Client: How does a nanobody cover hydrophobic side chains flanked by acids and lysines? That is the problem at this site on the HicB-like antitoxin domain-containing protein from Candidatus Shapirobacteria.

The target is: MVNQSFKIILEQDEDGVFVASVPAVPGCFAEGKTYEKVMENIKEALSLCLDVANKDKDYHAKIDWSDGNKSKFFGIVNLNMPMLAC

The starting nanobody is: QVQLQESGGGLVQAGGSLRLSCAASERLSSSFIVGWFRQGPGKEREFAAAITWSGGGTYYADSVKGRFTISRDNDKNTVYLQMNSLKPDDTAVYYCAANDLRGGGYTLLPRYIDYWGQGTQVTVSS

Folding the sequences together gives this model.
Amino acid sequence: MVNQSFKIILEQDEDGVFVASVPAVPGCFAEGKTYEKVMENIKEALSLCLDVANKDKDYHAKIDWSDGNKSKFFGIVNLNMPMLAC
Amino acid sequence: QVQLQESGGGLVQAGGSLRLSCAASERLSSSFIVGWFRQGPGKEREFAAAITWSGGGTYYADSVKGRFTISRDNDKNTVYLQMNSLKPDDTAVYYCAANDLRGGGYTLLPRYIDYWGQGTQVTVSS
């Protein structure tokens, strides 16, 4: 079996809930109240998505299977935009 | 347009069992994930269990692992939730939910659910 890796984006909302997503896998999201829990949950969500991909060729084609081979991660940054009064 | 119809709710004593059913109005494609959410009194709707429509993958919330089993019947276009060893804390309205991952749907997050059933009440008495 080929070892496949995917990047995960981890965020924390205003209530402190962790939200994880897998950008290479459309619709793959999970939540958890702790870091450890969201990491467990995103693995399970990804497993469900990969099971769908194994059985649905159109969804399979939407996944970026080369995500682990892409360029080194650079970063995600917040852009603050000044709001102009009219 | 997919319609979901739950059944099988009711009153049961603690330690008892119930089986919920969710019938889809049409055959779902292999790209669907179907599952159950529940909402207890004064609580937010929470995830309970999910299954891929293809039948290969299941996932459970920690609060129900080992007690609940999700399954599907391909020929009846139906998903089941077998609930064993029920506790008063399992009292809730149980909602069937579905998303189509190919159609832009998400894994089952409550705010992003494409199709909801009407809900069925489960009450577990002491």

Consultant: It must fit the nonpolar surface while leaving charges with partners or water. All structures and outcomes here are computed, without experimental confirmation. Numbering runs sequentially along each chain, following no antibody scheme.

Client: Is binding lost with Tyr106 to Ile in CDR3?

Consultant: No, it's predicted to be preserved. Tyrosine lies against target Gly27 and Phe29, while isoleucine meets only Phe29, so that Gly27 contact seems dispensable. The start remains the running best.

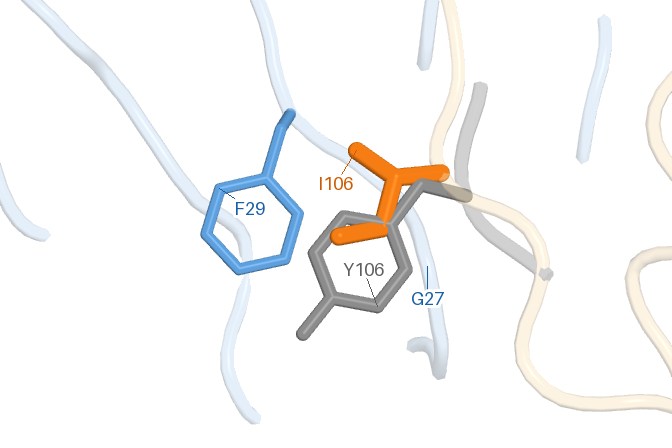
Tyr106 to Ile beside target Gly27 and Phe29, with the old side chain gray, the new orange and target residues blue. Each close-up shows one of several predicted models, with close polar atoms joined by dashes; the description keeps to bonds found in a majority of the models.

Client: Give me a call on Leu101 to Phe in CDR3: keep, cut, or indifferent?

Consultant: Cut; predicted binding worsens. Leucine nestles among target Cys49, Val52 and Tyr59. The ring may be too bulky, but this design cannot be placed reliably.

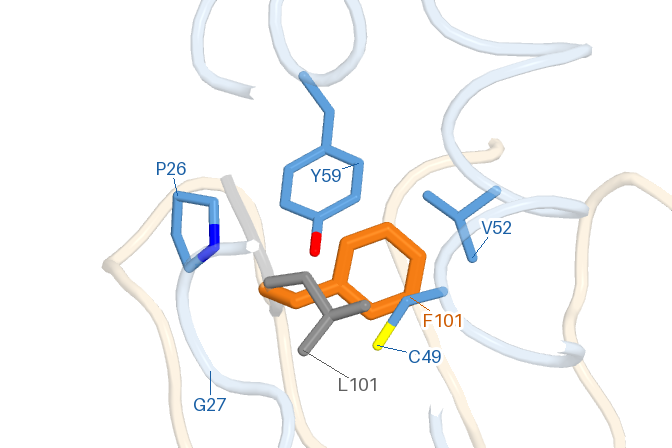
Leu101 to Phe, overlaid on the earlier pose, near target Cys49, Val52 and Tyr59.

Client: Does the binder's Tyr59 to Ser, in CDR2, leave binding unchanged?

Consultant: No, predicted binding rises sharply, giving a new running best. Tyrosine hydrogen-bonds to target Asn41; serine bonds to Glu44 instead, retaining packing against Glu44 and Leu48. A short hydroxyl side chain may fit this helix better.

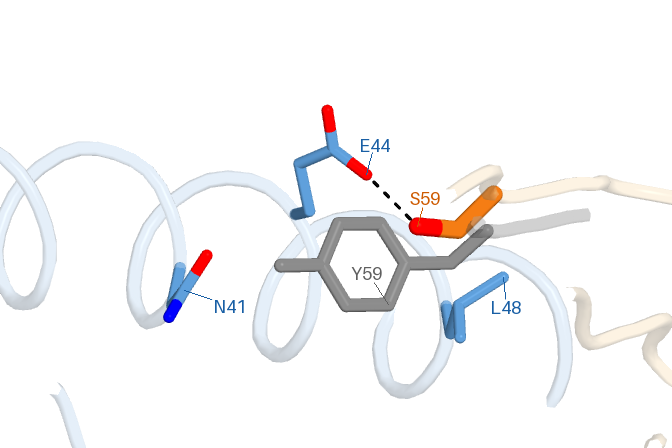
Binder Tyr59 to Ser beside target Asn41, Glu44 and Leu48.

Client: Is binding lost with Gly105 to His in CDR3?

Consultant: Yes, modelled binding declines. Glycine grazes target Gly27. Histidine reaches Phe29, but the losses elsewhere include binder Thr107's side-chain hydrogen bond to Gly27, suggesting a disturbed loop.

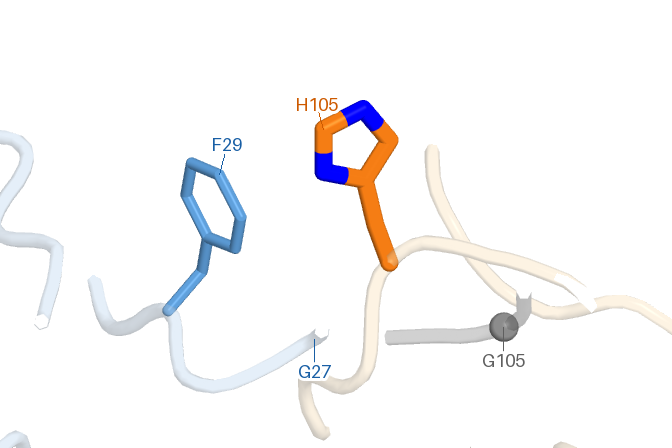
Gly105 to His near target Gly27 and Phe29, with the old binder overlaid on the new pose.

Client: Keep or cut Ser30 to Asp in CDR1 with Arg102 to Ser in CDR3?

Consultant: Cut; predicted binding worsens. Target Asp56 loses both Ser30's hydrogen bond and Arg102's salt bridge, and arginine's packing disappears too. Either substitution could be responsible.

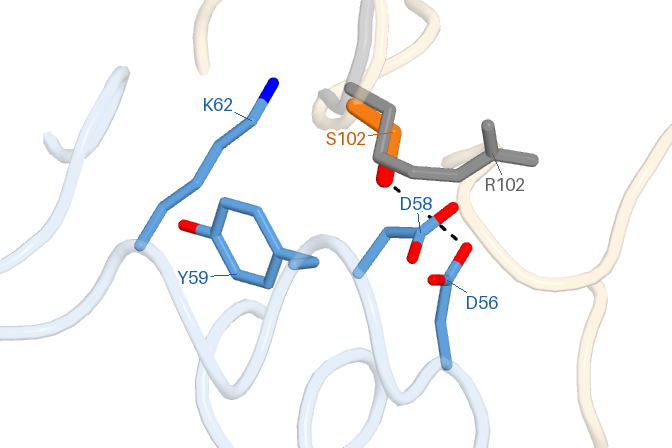
Arg102 to Ser beside target Asp56, Asp58, Tyr59 and Lys62.

Client: Does Thr52 to Ile in CDR2 leave binding unchanged?

Consultant: No, computed binding falls steeply. Threonine touches target Leu48, Asp51 and Val52 and hydrogen-bonds to Asp51. Isoleucine loses that bond and the Leu48 contact, and binder Gly57's backbone releases Asp51. The acid probably needs a polar partner.

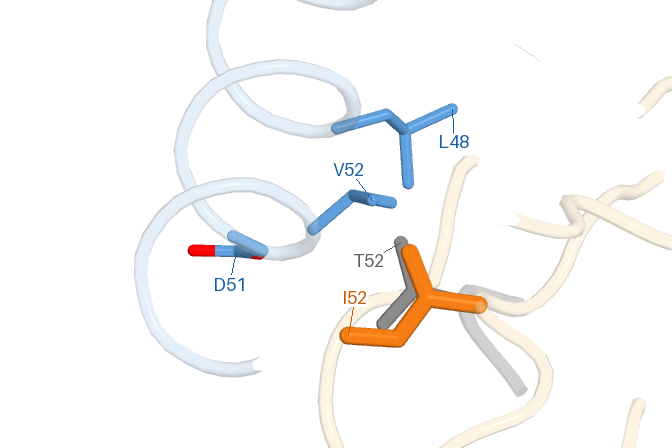
Thr52 to Ile beside target Leu48, Asp51 and Val52.

Client: Is binding lost with Gly56 to Arg in CDR2?

Consultant: Yes, predicted binding declines severely. Glycine only skims target Asp51, and the arginine design has no dependable pose, so contacts cannot explain this. The turn may need glycine's flexibility.

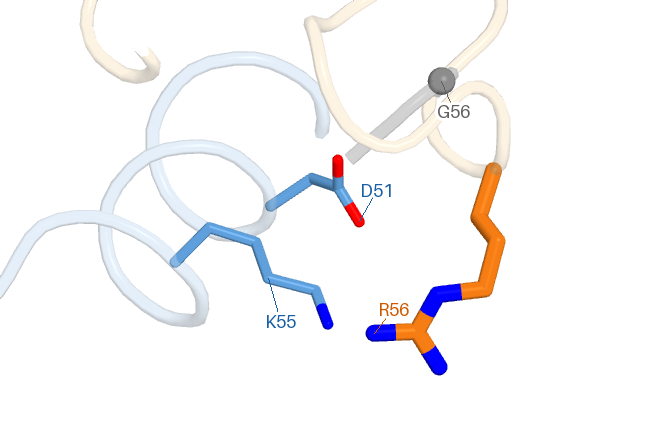
Gly56 to Arg near target Asp51 and Lys55.

Client: What's your call on Gly57 to Lys in CDR2 with Arg102 to Leu?

Consultant: Keep; predicted binding improves, and both join the running best. Lysine trades glycine's backbone hydrogen bond to target Asp51 for packing against Leu48 and Asp51. Leucine gives up the salt bridge to target Asp56 and rests against Asp58, Tyr59 and Lys62. Nonpolar contact may compensate, but neither substitution earns separate credit.

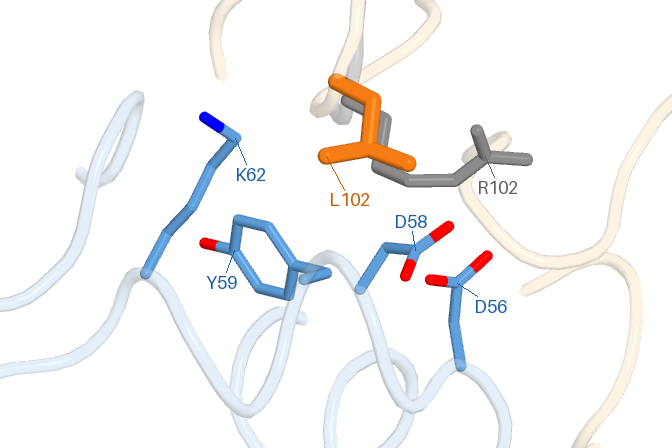
Arg102 to Leu beside target Asp56, Asp58, Tyr59 and Lys62.

Client: Does Pro110 to Arg in CDR3 leave binding unchanged?

Consultant: Yes, essentially unchanged in the prediction. Proline has no consistent contact, and arginine merely brushes target Glu31, apparently too loosely for its charge to help. Proline stays.

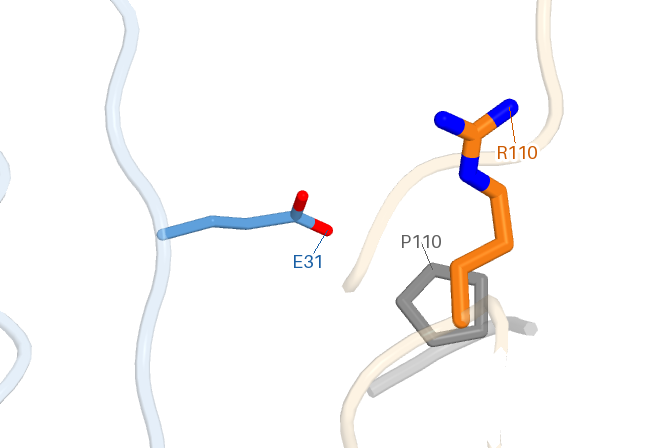
Pro110 to Arg near target Glu31.

Client: Is binding lost with Ser30 to Gln plus Thr58 to Ser in CDR2?

Consultant: Yes, it's expected to decline. Position 30's hydrogen bond moves from target Asp56 to the Lys55 backbone, while position 58 loses a faint touch on Glu44. Their effects cannot be separated.

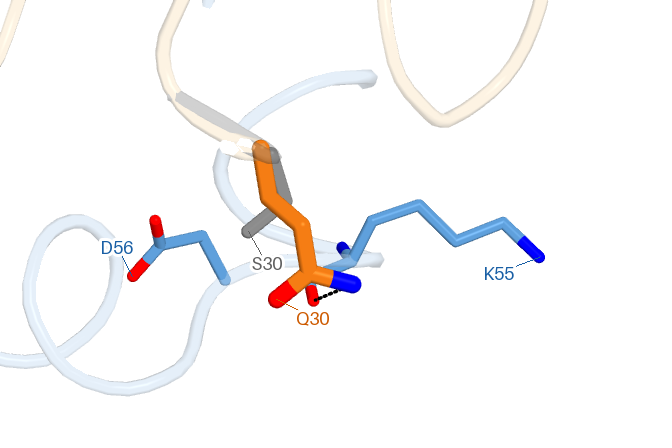
Ser30 to Gln beside target Lys55 and Asp56.

Client: Leu102 to Ile: keep, cut, or indifferent?

Consultant: Indifferent; predicted binding is flat. Both isomers lie against target Asp58, Tyr59 and Lys62, so branching seems unimportant here. Leucine stays.

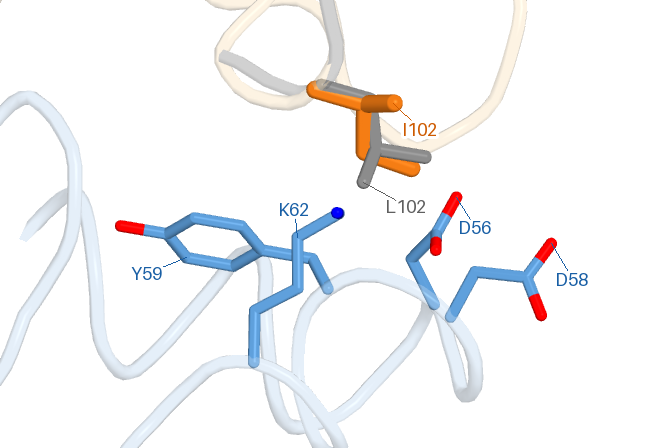
Leu102 to Ile beside target Asp58, Tyr59 and Lys62.

Client: Does Leu109 to Tyr in CDR3 leave binding unchanged?

Consultant: Yes, modelled binding is about level. Tyrosine retains leucine's contacts with target Phe29 and Glu31 but not Ala30. Binder Arg111 loses its salt bridge to Glu31, without evident net cost. The running best stands.

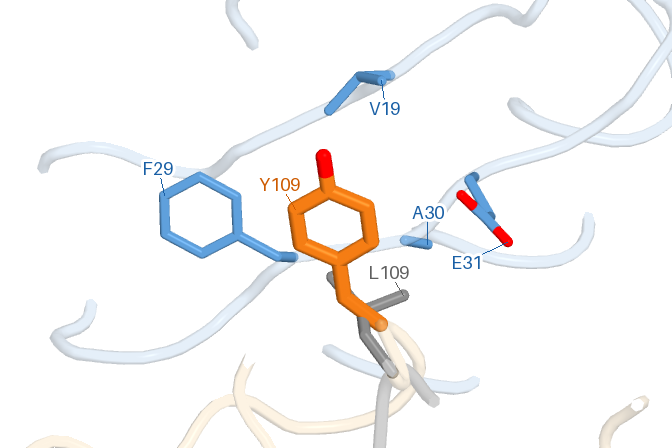
Leu109 to Tyr near target Val19, Phe29, Ala30 and Glu31.

Client: Is binding lost with Gly55 to Asp in CDR2?

Consultant: Yes, predicted binding drops heavily. Glycine scarcely meets target Asp51 and Lys55. Aspartate contacts Lys55 but brings its negative charge near Asp51, plausibly repelling it, and binder Lys57 leaves target Leu48.

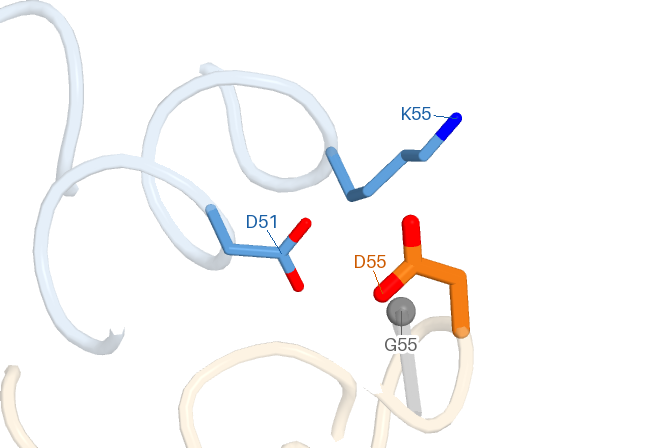
Gly55 to Asp beside target Asp51 and Lys55.

Client: Give me a call on Leu109 to Ser.

Consultant: Keep; computed binding improves, making this the running best. Serine drops target Ala30 and Glu31 but retains Phe29, while binder Tyr106 gains contact with Gly27 and binder Tyr112 with Phe29. A smaller residue may let those rings settle closer.

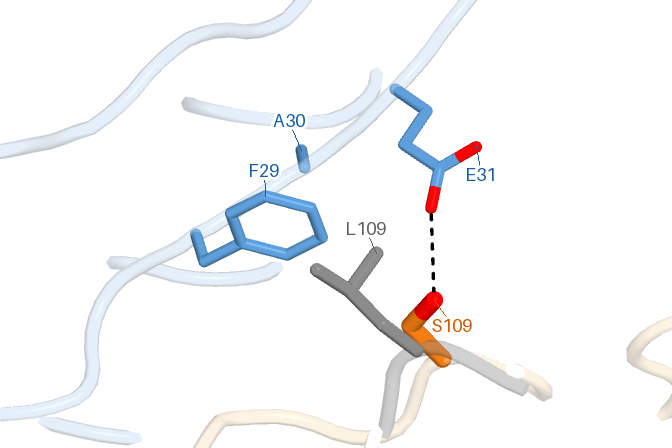
Leu109 to Ser beside target Phe29, Ala30 and Glu31.

Client: Does Gly55 to His leave binding unchanged?

Consultant: No, predicted binding goes far down. Histidine replaces glycine's light touch with packing against target Asp51, Asn54 and Lys55, and its neighbours gain contacts too, which doesn't explain the loss. Since aspartate also fares badly, the loop's shape may require glycine.

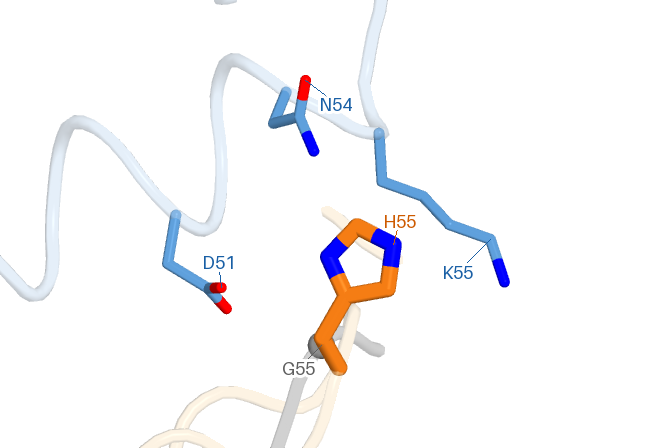
Gly55 to His beside target Asp51, Asn54 and Lys55.

Client: Is binding lost with Leu101 to Phe plus Leu102 to Tyr?

Consultant: Yes, the predicted decline is large. Phenylalanine abandons target Cys49, Val52 and Tyr59 for Gly27, and tyrosine only grazes target Tyr59 and Lys62, where leucine sits snugly. Both rings may fit poorly, though only Phe101 is also unfavorable in a design of its own; Tyr102 is never tried alone.

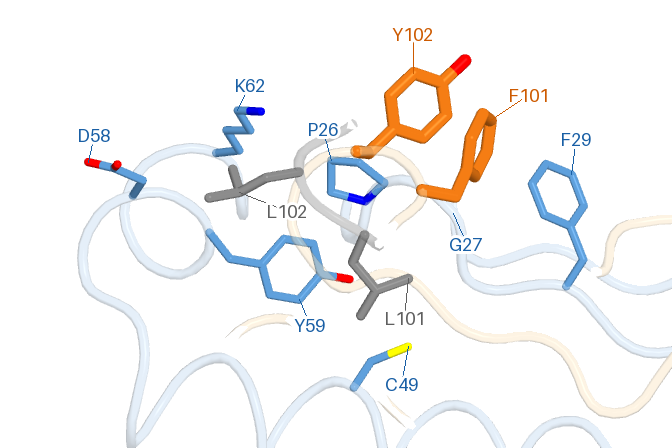
Leu101 to Phe and Leu102 to Tyr near target Gly27, Cys49, Tyr59 and Lys62.

Client: Which design is best overall?

Consultant: The one carrying Gly57 to Lys, Tyr59 to Ser, Arg102 to Leu and Leu109 to Ser. It is predicted to bind far better than the start, with a confidently modelled interface.

Its sequence is: QVQLQESGGGLVQAGGSLRLSCAASERLSSSFIVGWFRQGPGKEREFAAAITWSGGKTSYADSVKGRFTISRDNDKNTVYLQMNSLKPDDTAVYYCAANDLLGGGYTLSPRYIDYWGQGTQVTVSS

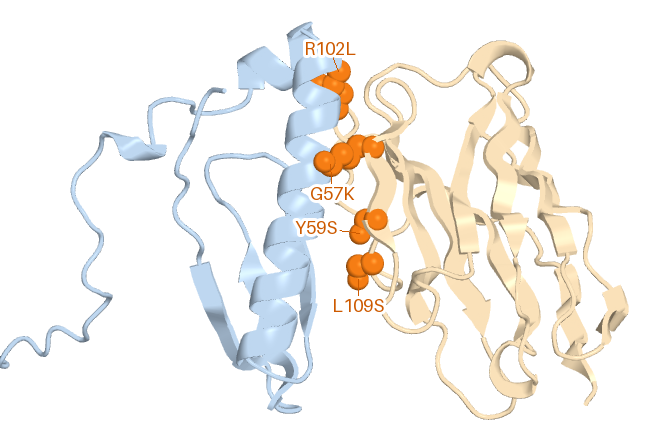
The final complex, with the target pale blue, the binder pale orange and substituted side chains as orange spheres.

Client: So what does this target want?

Consultant: Along its helices, the predictions favor small hydroxyl side chains facing acids: binder Thr52 at target Asp51 and binder Ser59 at target Glu44. Binder Ser30 likewise meets target Asp56 in the adjoining loop. They also favor aliphatic packing, with binder Leu101 against target Cys49, Val52 and Tyr59, and leucine or isoleucine at 102, supported only in company with binder Lys57.

Around target Gly27 and Phe29, the favored design keeps binder Thr107 hydrogen-bonded to the backbone and uses a small serine at 109. The predictions argue against a ring at 101, isoleucine at 52, and replacing binder glycines 55, 56 or 105, even where a side chain would add contacts.